Lessons from a nanobody interface

The target is a helix-turn-helix transcriptional regulator from Actinomycetes, possibly one domain of it: MDTNRARPWTTKEASEATGIPVGTLNYWRHIGAGPAYAKVGRKVLYDPATVWAWIDAHQRDPEAVGA

The starting nanobody, numbered sequentially along its chain: QVQLQESGGGLVQAGSSLRLACAATGSSVSDLVMGWYRQAPGKQRGMVAIILRNGSTHYADSVKGRFTISRDNAKNTVYLQMNSLKPEDTATYYCHAYAISYYGGGVGYTHYWGQGTQVTVSS

Predicted starting complex, target first:
Amino acid sequence: MDTNRARPWTTKEASEATGIPVGTLNYWRHIGAGPAYAKVGRKVLYDPATVWAWIDAHQRDPEAVGA
Amino acid sequence: QVQLQESGGGLVQAGSSLRLACAATGSSVSDLVMGWYRQAPGKQRGMVAIILRNGSTHYADSVKGRFTISRDNAKNTVYLQMNSLKPEDTATYYCHAYAISYYGGGVGYTHYWGQGTQVTVSS
């Protein structure tokens, strides 16, 4: 068992944790933007630490992040 | 390289408080995205609290209002104040740091984990 990874988030869980709407996360994946994710079969999985790092890296321009 | 050392865990009764500390070496805590994760037996490691480089904080729903993450740059340490502890908070608590490095053609990402500190809450 890989003990050095946090439990991944579904898109809904990522949205609930971060406040980013599900539709925004879906759109970003469609256009190749947003936090990195993995696709396992039909499931989309986000690593929580990676999501928070992505948000941190995009804090410099609220219009670019929150539009 | 970043190294993380957790402390402050223990056995306490429900309703008690504990304060966990994560001392960092190898980088300033103000340059890292830091947080606390926890893992109970038979479960995956889950996010508890995060503090971003700009100081904003985020929490899992299960701990909101009870836990507070904070950062002391002078001591190069991140804390988790845990109040109103419940038996379901029993877990190994891990400090995590996410370092973002910038270089000419890209961005580097590195995860760092501490070894964990045990928190046990009896009813």

Every structure and binding outcome here comes from prediction rather than measurement.

The first variant makes two binder changes, I50A and Y98L. Ile50 in CDR2 rests on the target's Trp52, and Tyr98 in CDR3 on its Ala53. Under these changes, predicted binding is better, and the variant becomes the incumbent. Ala50 still meets Trp52, while Leu98 reaches both Ala49 and Ala53 and the binder's Tyr109 settles against target Thr50. A compact aliphatic group may suit these helical alanines, though neither change is tested alone.

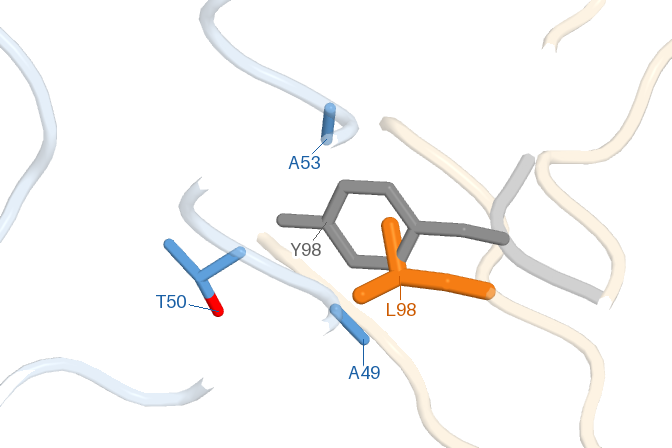
Y98L beside target Ala49, Thr50 and Ala53, with the old side chain gray, the new one orange and target residues blue. In every panel, a dashed line is a polar contact in that particular model; the text follows the consensus of the predictions, so the two can differ.

Next come V33Y and L98F. Val33 in CDR1 touches target Ala53 and Asp56, and Leu98 covers the two alanines. The pair sharply lowers predicted affinity. No reliable bound arrangement emerges; either new ring might crowd the helix.

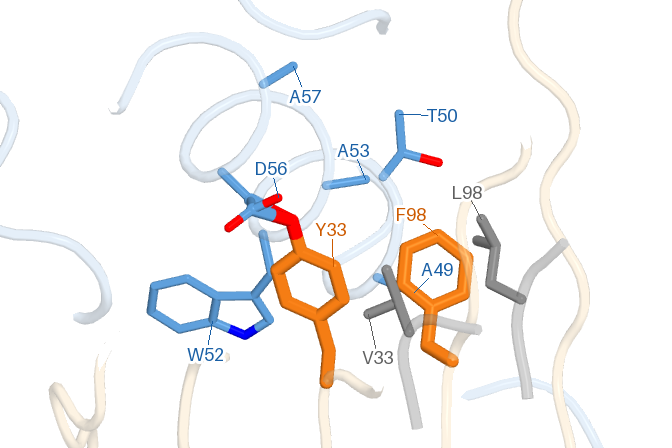
V33Y and L98F near target Ala49, Trp52, Ala53 and Asp56.

L98I and A99S alter the leucine over target Ala49 and Ala53 and a neighbor with no steady contact. Predicted affinity improves, and both changes are carried forward. Ile98 keeps both alanines, and Ser99 makes no lasting contact. Binder Val33 gains target Trp52, and binder Ile100 gains Asp56 and Ala57, suggesting that CDR3 sits slightly differently.

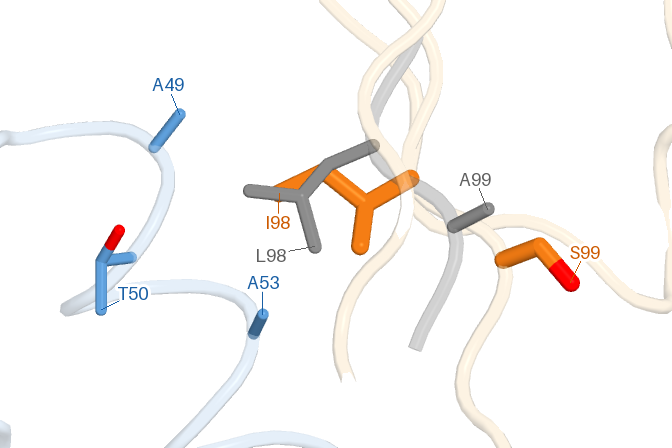
L98I and A99S with target Ala49, Thr50 and Ala53.

L52R replaces the CDR2 leucine that lies against target Trp52 and Asp56. Carrying it, the binder is expected to attach far less firmly. The model finds no convincing placement. Although arginine could in principle pair with aspartate, leucine's shape and nonpolar surface probably matter more here.

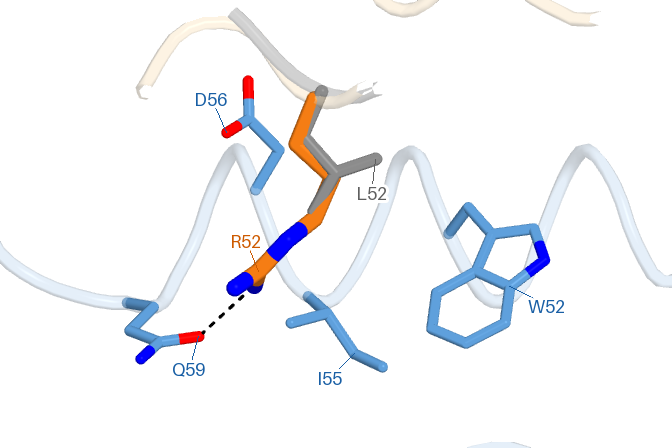
L52R near target Trp52, Ile55, Asp56 and Gln59.

A50I and S56R change two CDR2 residues: Ala50 touches target Trp52, while Ser56 has no steady partner. Under this pair, modelled binding is worse. Ile50 meets Trp52 and Arg56 finds no partner, but binder Val33 and Leu52 both lose that tryptophan. The larger residue at 50 may displace them, although the two changes are not separated.

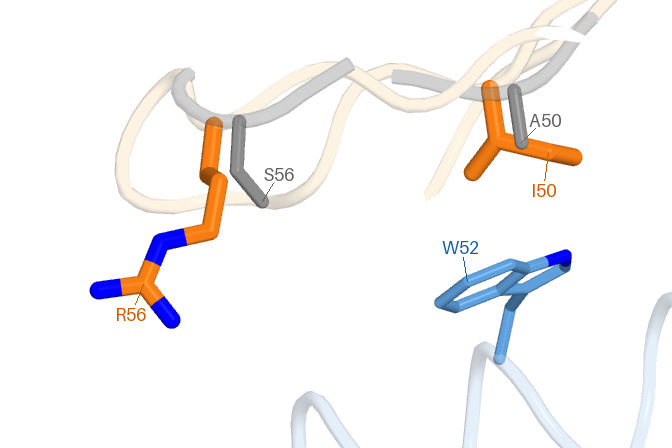
A50I and S56R with target Trp52.

The next variant combines V33Y, L52K and Y109E. Val33 and Leu52 both touch target Trp52 and Asp56, and Tyr109 in CDR3 lies on Thr50 and Ala53. Together the changes greatly lower predicted affinity. No dependable complex is modelled. Two charges and a bulky ring arrive at largely nonpolar contacts, and any could be responsible.

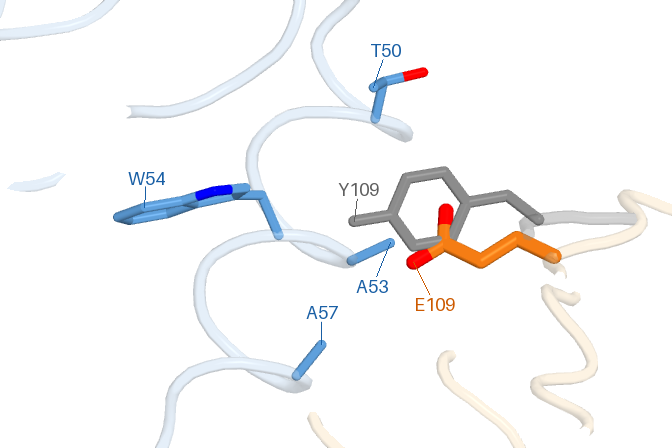
Y109E, overlaid on the incumbent's pose, near target Thr50, Ala53, Trp54 and Ala57.

L52M, I98K and Y109F alter the residues over target Trp52 and Asp56, Ala49 and Ala53, and Thr50 and Ala53, respectively. Predicted affinity is severely compromised. The binder's position becomes uncertain. Lysine against two alanines is the chemical suspect, but the milder changes cannot be cleared.

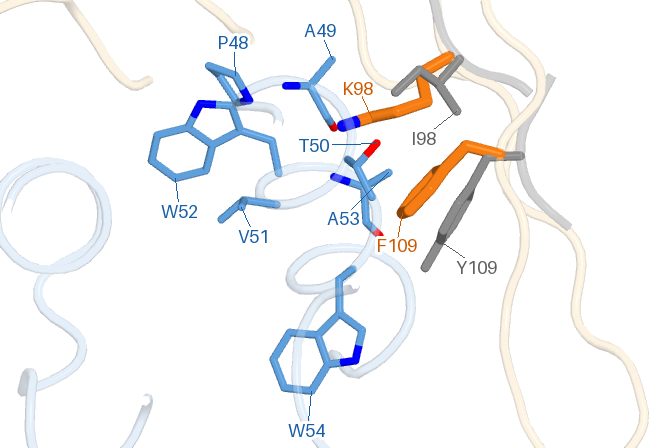
Y109F and I98K, overlaid on the incumbent's pose, along target Pro48 to Trp54.

I98F and Y109L exchange aliphatic and aromatic character at two residues that share target Ala53, with Ile98 also on Ala49 and Tyr109 on Thr50. With both, the binder is predicted to hold far less firmly. No trustworthy arrangement results. Both new residues are hydrophobic, so shape seems to matter as well.

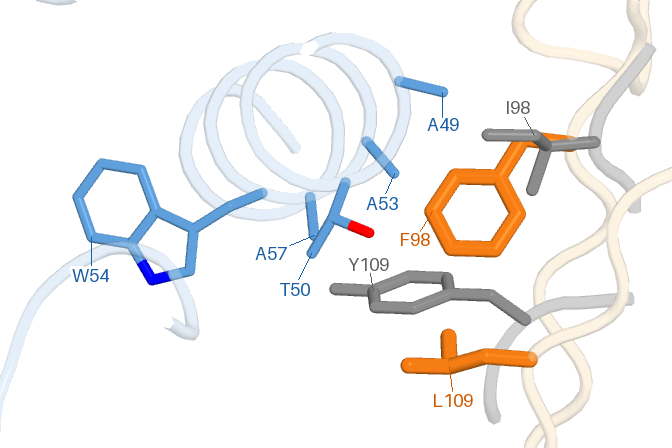
I98F and Y109L near target Ala49, Thr50, Ala53 and Trp54.

L52N and Y102H replace the leucine on target Trp52 and Asp56 and a CDR3 tyrosine that only grazes Ala57. Under these changes, computed binding is much worse. The complex is no longer modelled with confidence. Losing leucine's nonpolar surface is the likelier cause, given how little Tyr102 touches.

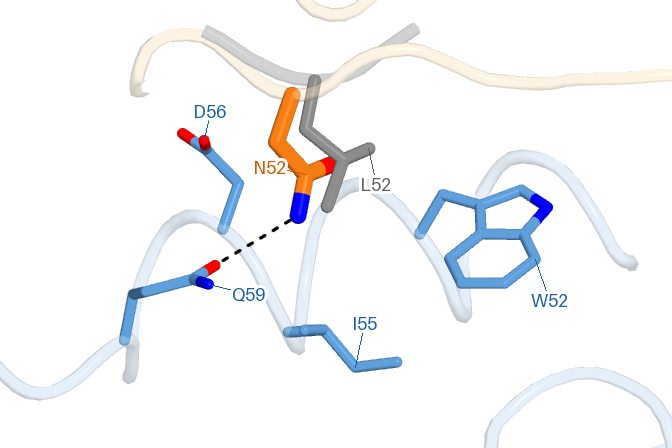
L52N near target Trp52, Ile55, Asp56 and Gln59.

A50M, L52N and H96Y change two residues touching target Trp52, plus a CDR3 histidine that brushes Ala49. The combination steeply lowers expected affinity. Again the binder has no well-defined seat. Asparagine at 52 is shared with the previous variant, though the two larger side chains may contribute.

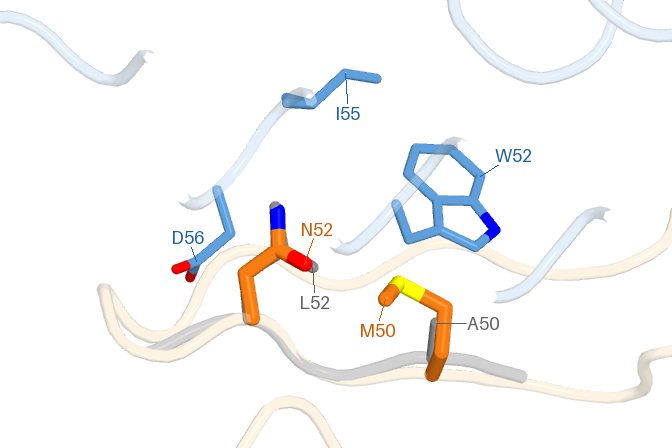
L52N and A50M, overlaid on the incumbent's pose, near target Trp52, Ile55 and Asp56.

I98L alone swaps the isoleucine on target Ala49 and Ala53 for its isomer. Predicted affinity is compromised. Leu98 keeps only Ala49, and the contacts that binder Val33 and Ile100 gained with L98I and A99S disappear. Isoleucine's branch near the backbone probably fits this helix better, which supports crediting L98I in that earlier pair.

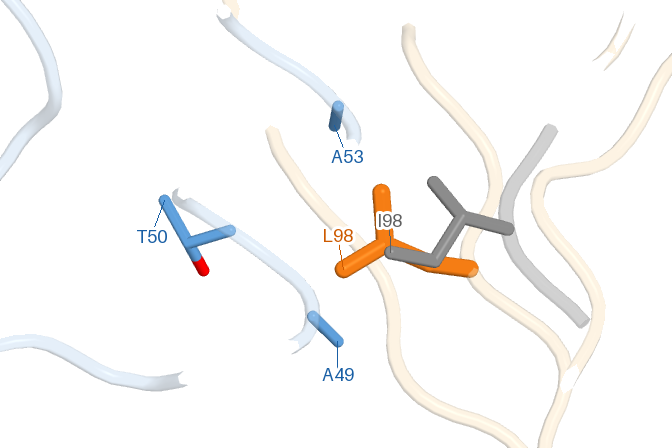
I98L with target Ala49, Thr50 and Ala53.

A50I and S56R return, now with I100A. Ala50 touches target Trp52, Ser56 has no steady partner, and Ile100 in CDR3 lies on Ala53, Asp56 and Ala57. Carrying all three, the binder is expected to attach more firmly, and this becomes the incumbent. Ile50 meets Trp52 and binder Met47 gains target Trp9, while Arg56 and Ala100 make no steady contact. Since the other two changes lost ground without it, I100A makes the difference in this background. Removing bulk may let the other contacts seat better.

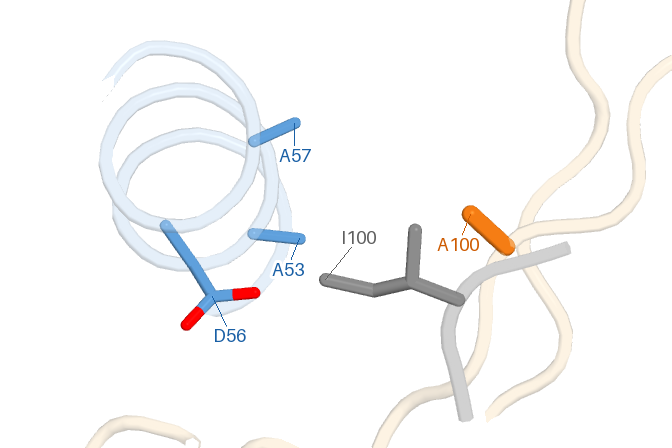
I100A beside target Ala53, Asp56 and Ala57.

I50V trims a carbon from the residue on target Trp52. Under I50V, predicted binding is better, and the change is kept. Val50 touches the same tryptophan, so the contacts do not explain the gain; a slightly smaller group may simply fit more comfortably.

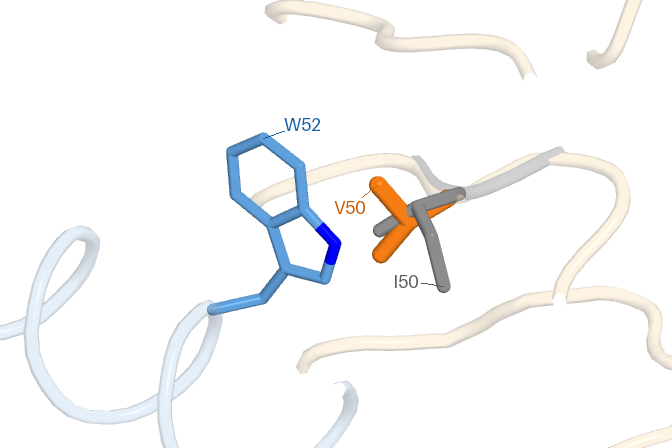
I50V against target Trp52.

H96W and H111V replace two CDR3 histidines, the first brushing target Ala49 and the second Asp47, Ala49 and Thr50. The pair lowers modelled affinity. The binder's Trp96 presses on target Ala49 and Trp52, while Val111 only skims Ala49. The binder shifts, gaining some contacts but separating Leu52 from target Asp56, Ile98 from Ala49 and Trp113 from Asn4. The large new ring may lever it out of place.

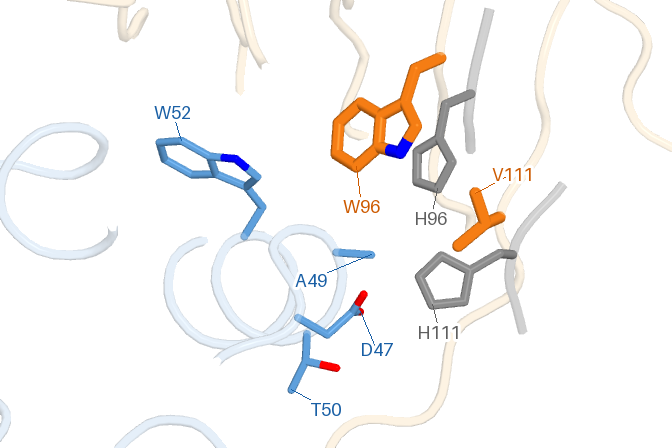
H96W and H111V near target Asp47, Ala49, Thr50 and Trp52.

Y109I replaces the tyrosine lying on target Thr50 and Ala53. Predicted affinity is severely compromised. Ile109 hardly reaches either residue, suggesting that the ring's length and broad face are needed to cover this stretch of helix.

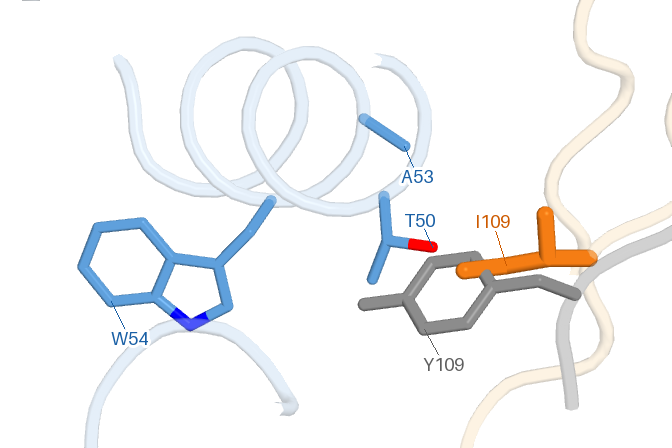
Y109I near target Thr50, Ala53 and Trp54.

N54Y, I98L and Y109D change a CDR2 asparagine that grazes target Asp56 and Asp61, the isoleucine on Ala49 and Ala53, and the tyrosine on Thr50 and Ala53. With these, the binder is predicted to attach far less firmly. Tyr54 lies against Asp56 and Gln59, and Leu98 retains both alanines, but Asp109 makes only faint contact. Losing the ring at 109 probably dominates, as Y109I suggests.

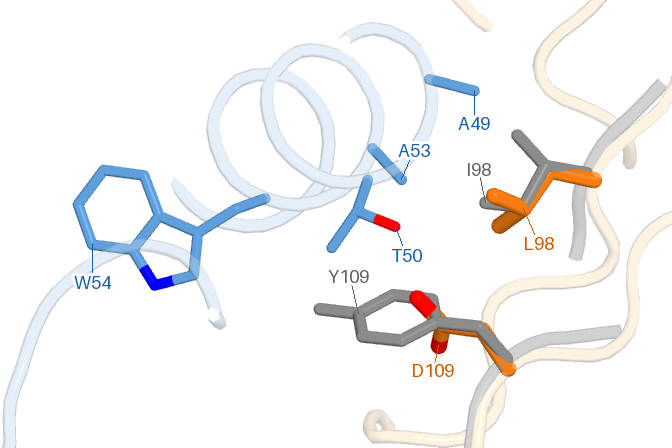
I98L and Y109D near target Ala49, Thr50, Ala53 and Trp54.

The best design is the incumbent produced by I50V. It differs from the start by I50V, S56R, Y98I, A99S and I100A, and its predicted binding is far better: QVQLQESGGGLVQAGSSLRLACAATGSSVSDLVMGWYRQAPGKQRGMVAVILRNGRTHYADSVKGRFTISRDNAKNTVYLQMNSLKPEDTATYYCHAISASYYGGGVGYTHYWGQGTQVTVSS

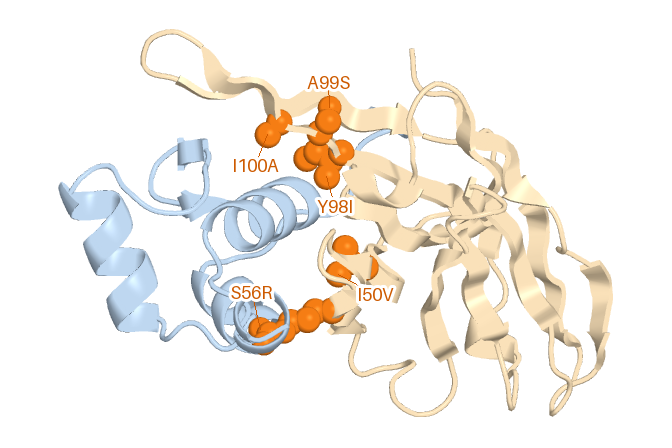
The final complex, target pale blue and binder pale orange, with side chains that differ from the start as orange spheres.

The predictions favor a binder that covers the target's helix from Ala49 to Asp56 with closely fitted side chains. Target Trp52 takes a modest aliphatic residue at binder position 50, here valine, alongside Met47 and His58. Target Ala49 and Ala53 favor isoleucine at 98, and Thr50 and Ala53 favor tyrosine at 109. Target Asp56 meets binder Val33 and Leu52 and forms a salt bridge with Arg53. Framework residues Tyr37, Gln44, Arg45 and Trp113 hold the target's N-terminal loop, partly through backbone hydrogen bonds, though neither they nor Arg53 are varied.

The predictions also favor alanine over isoleucine at 100, at least alongside Ile50 and Arg56. They discourage replacing Leu52 or Tyr109 and, on evidence from combined changes only, placing large rings at 33, 96 or 98 or a charge at 98.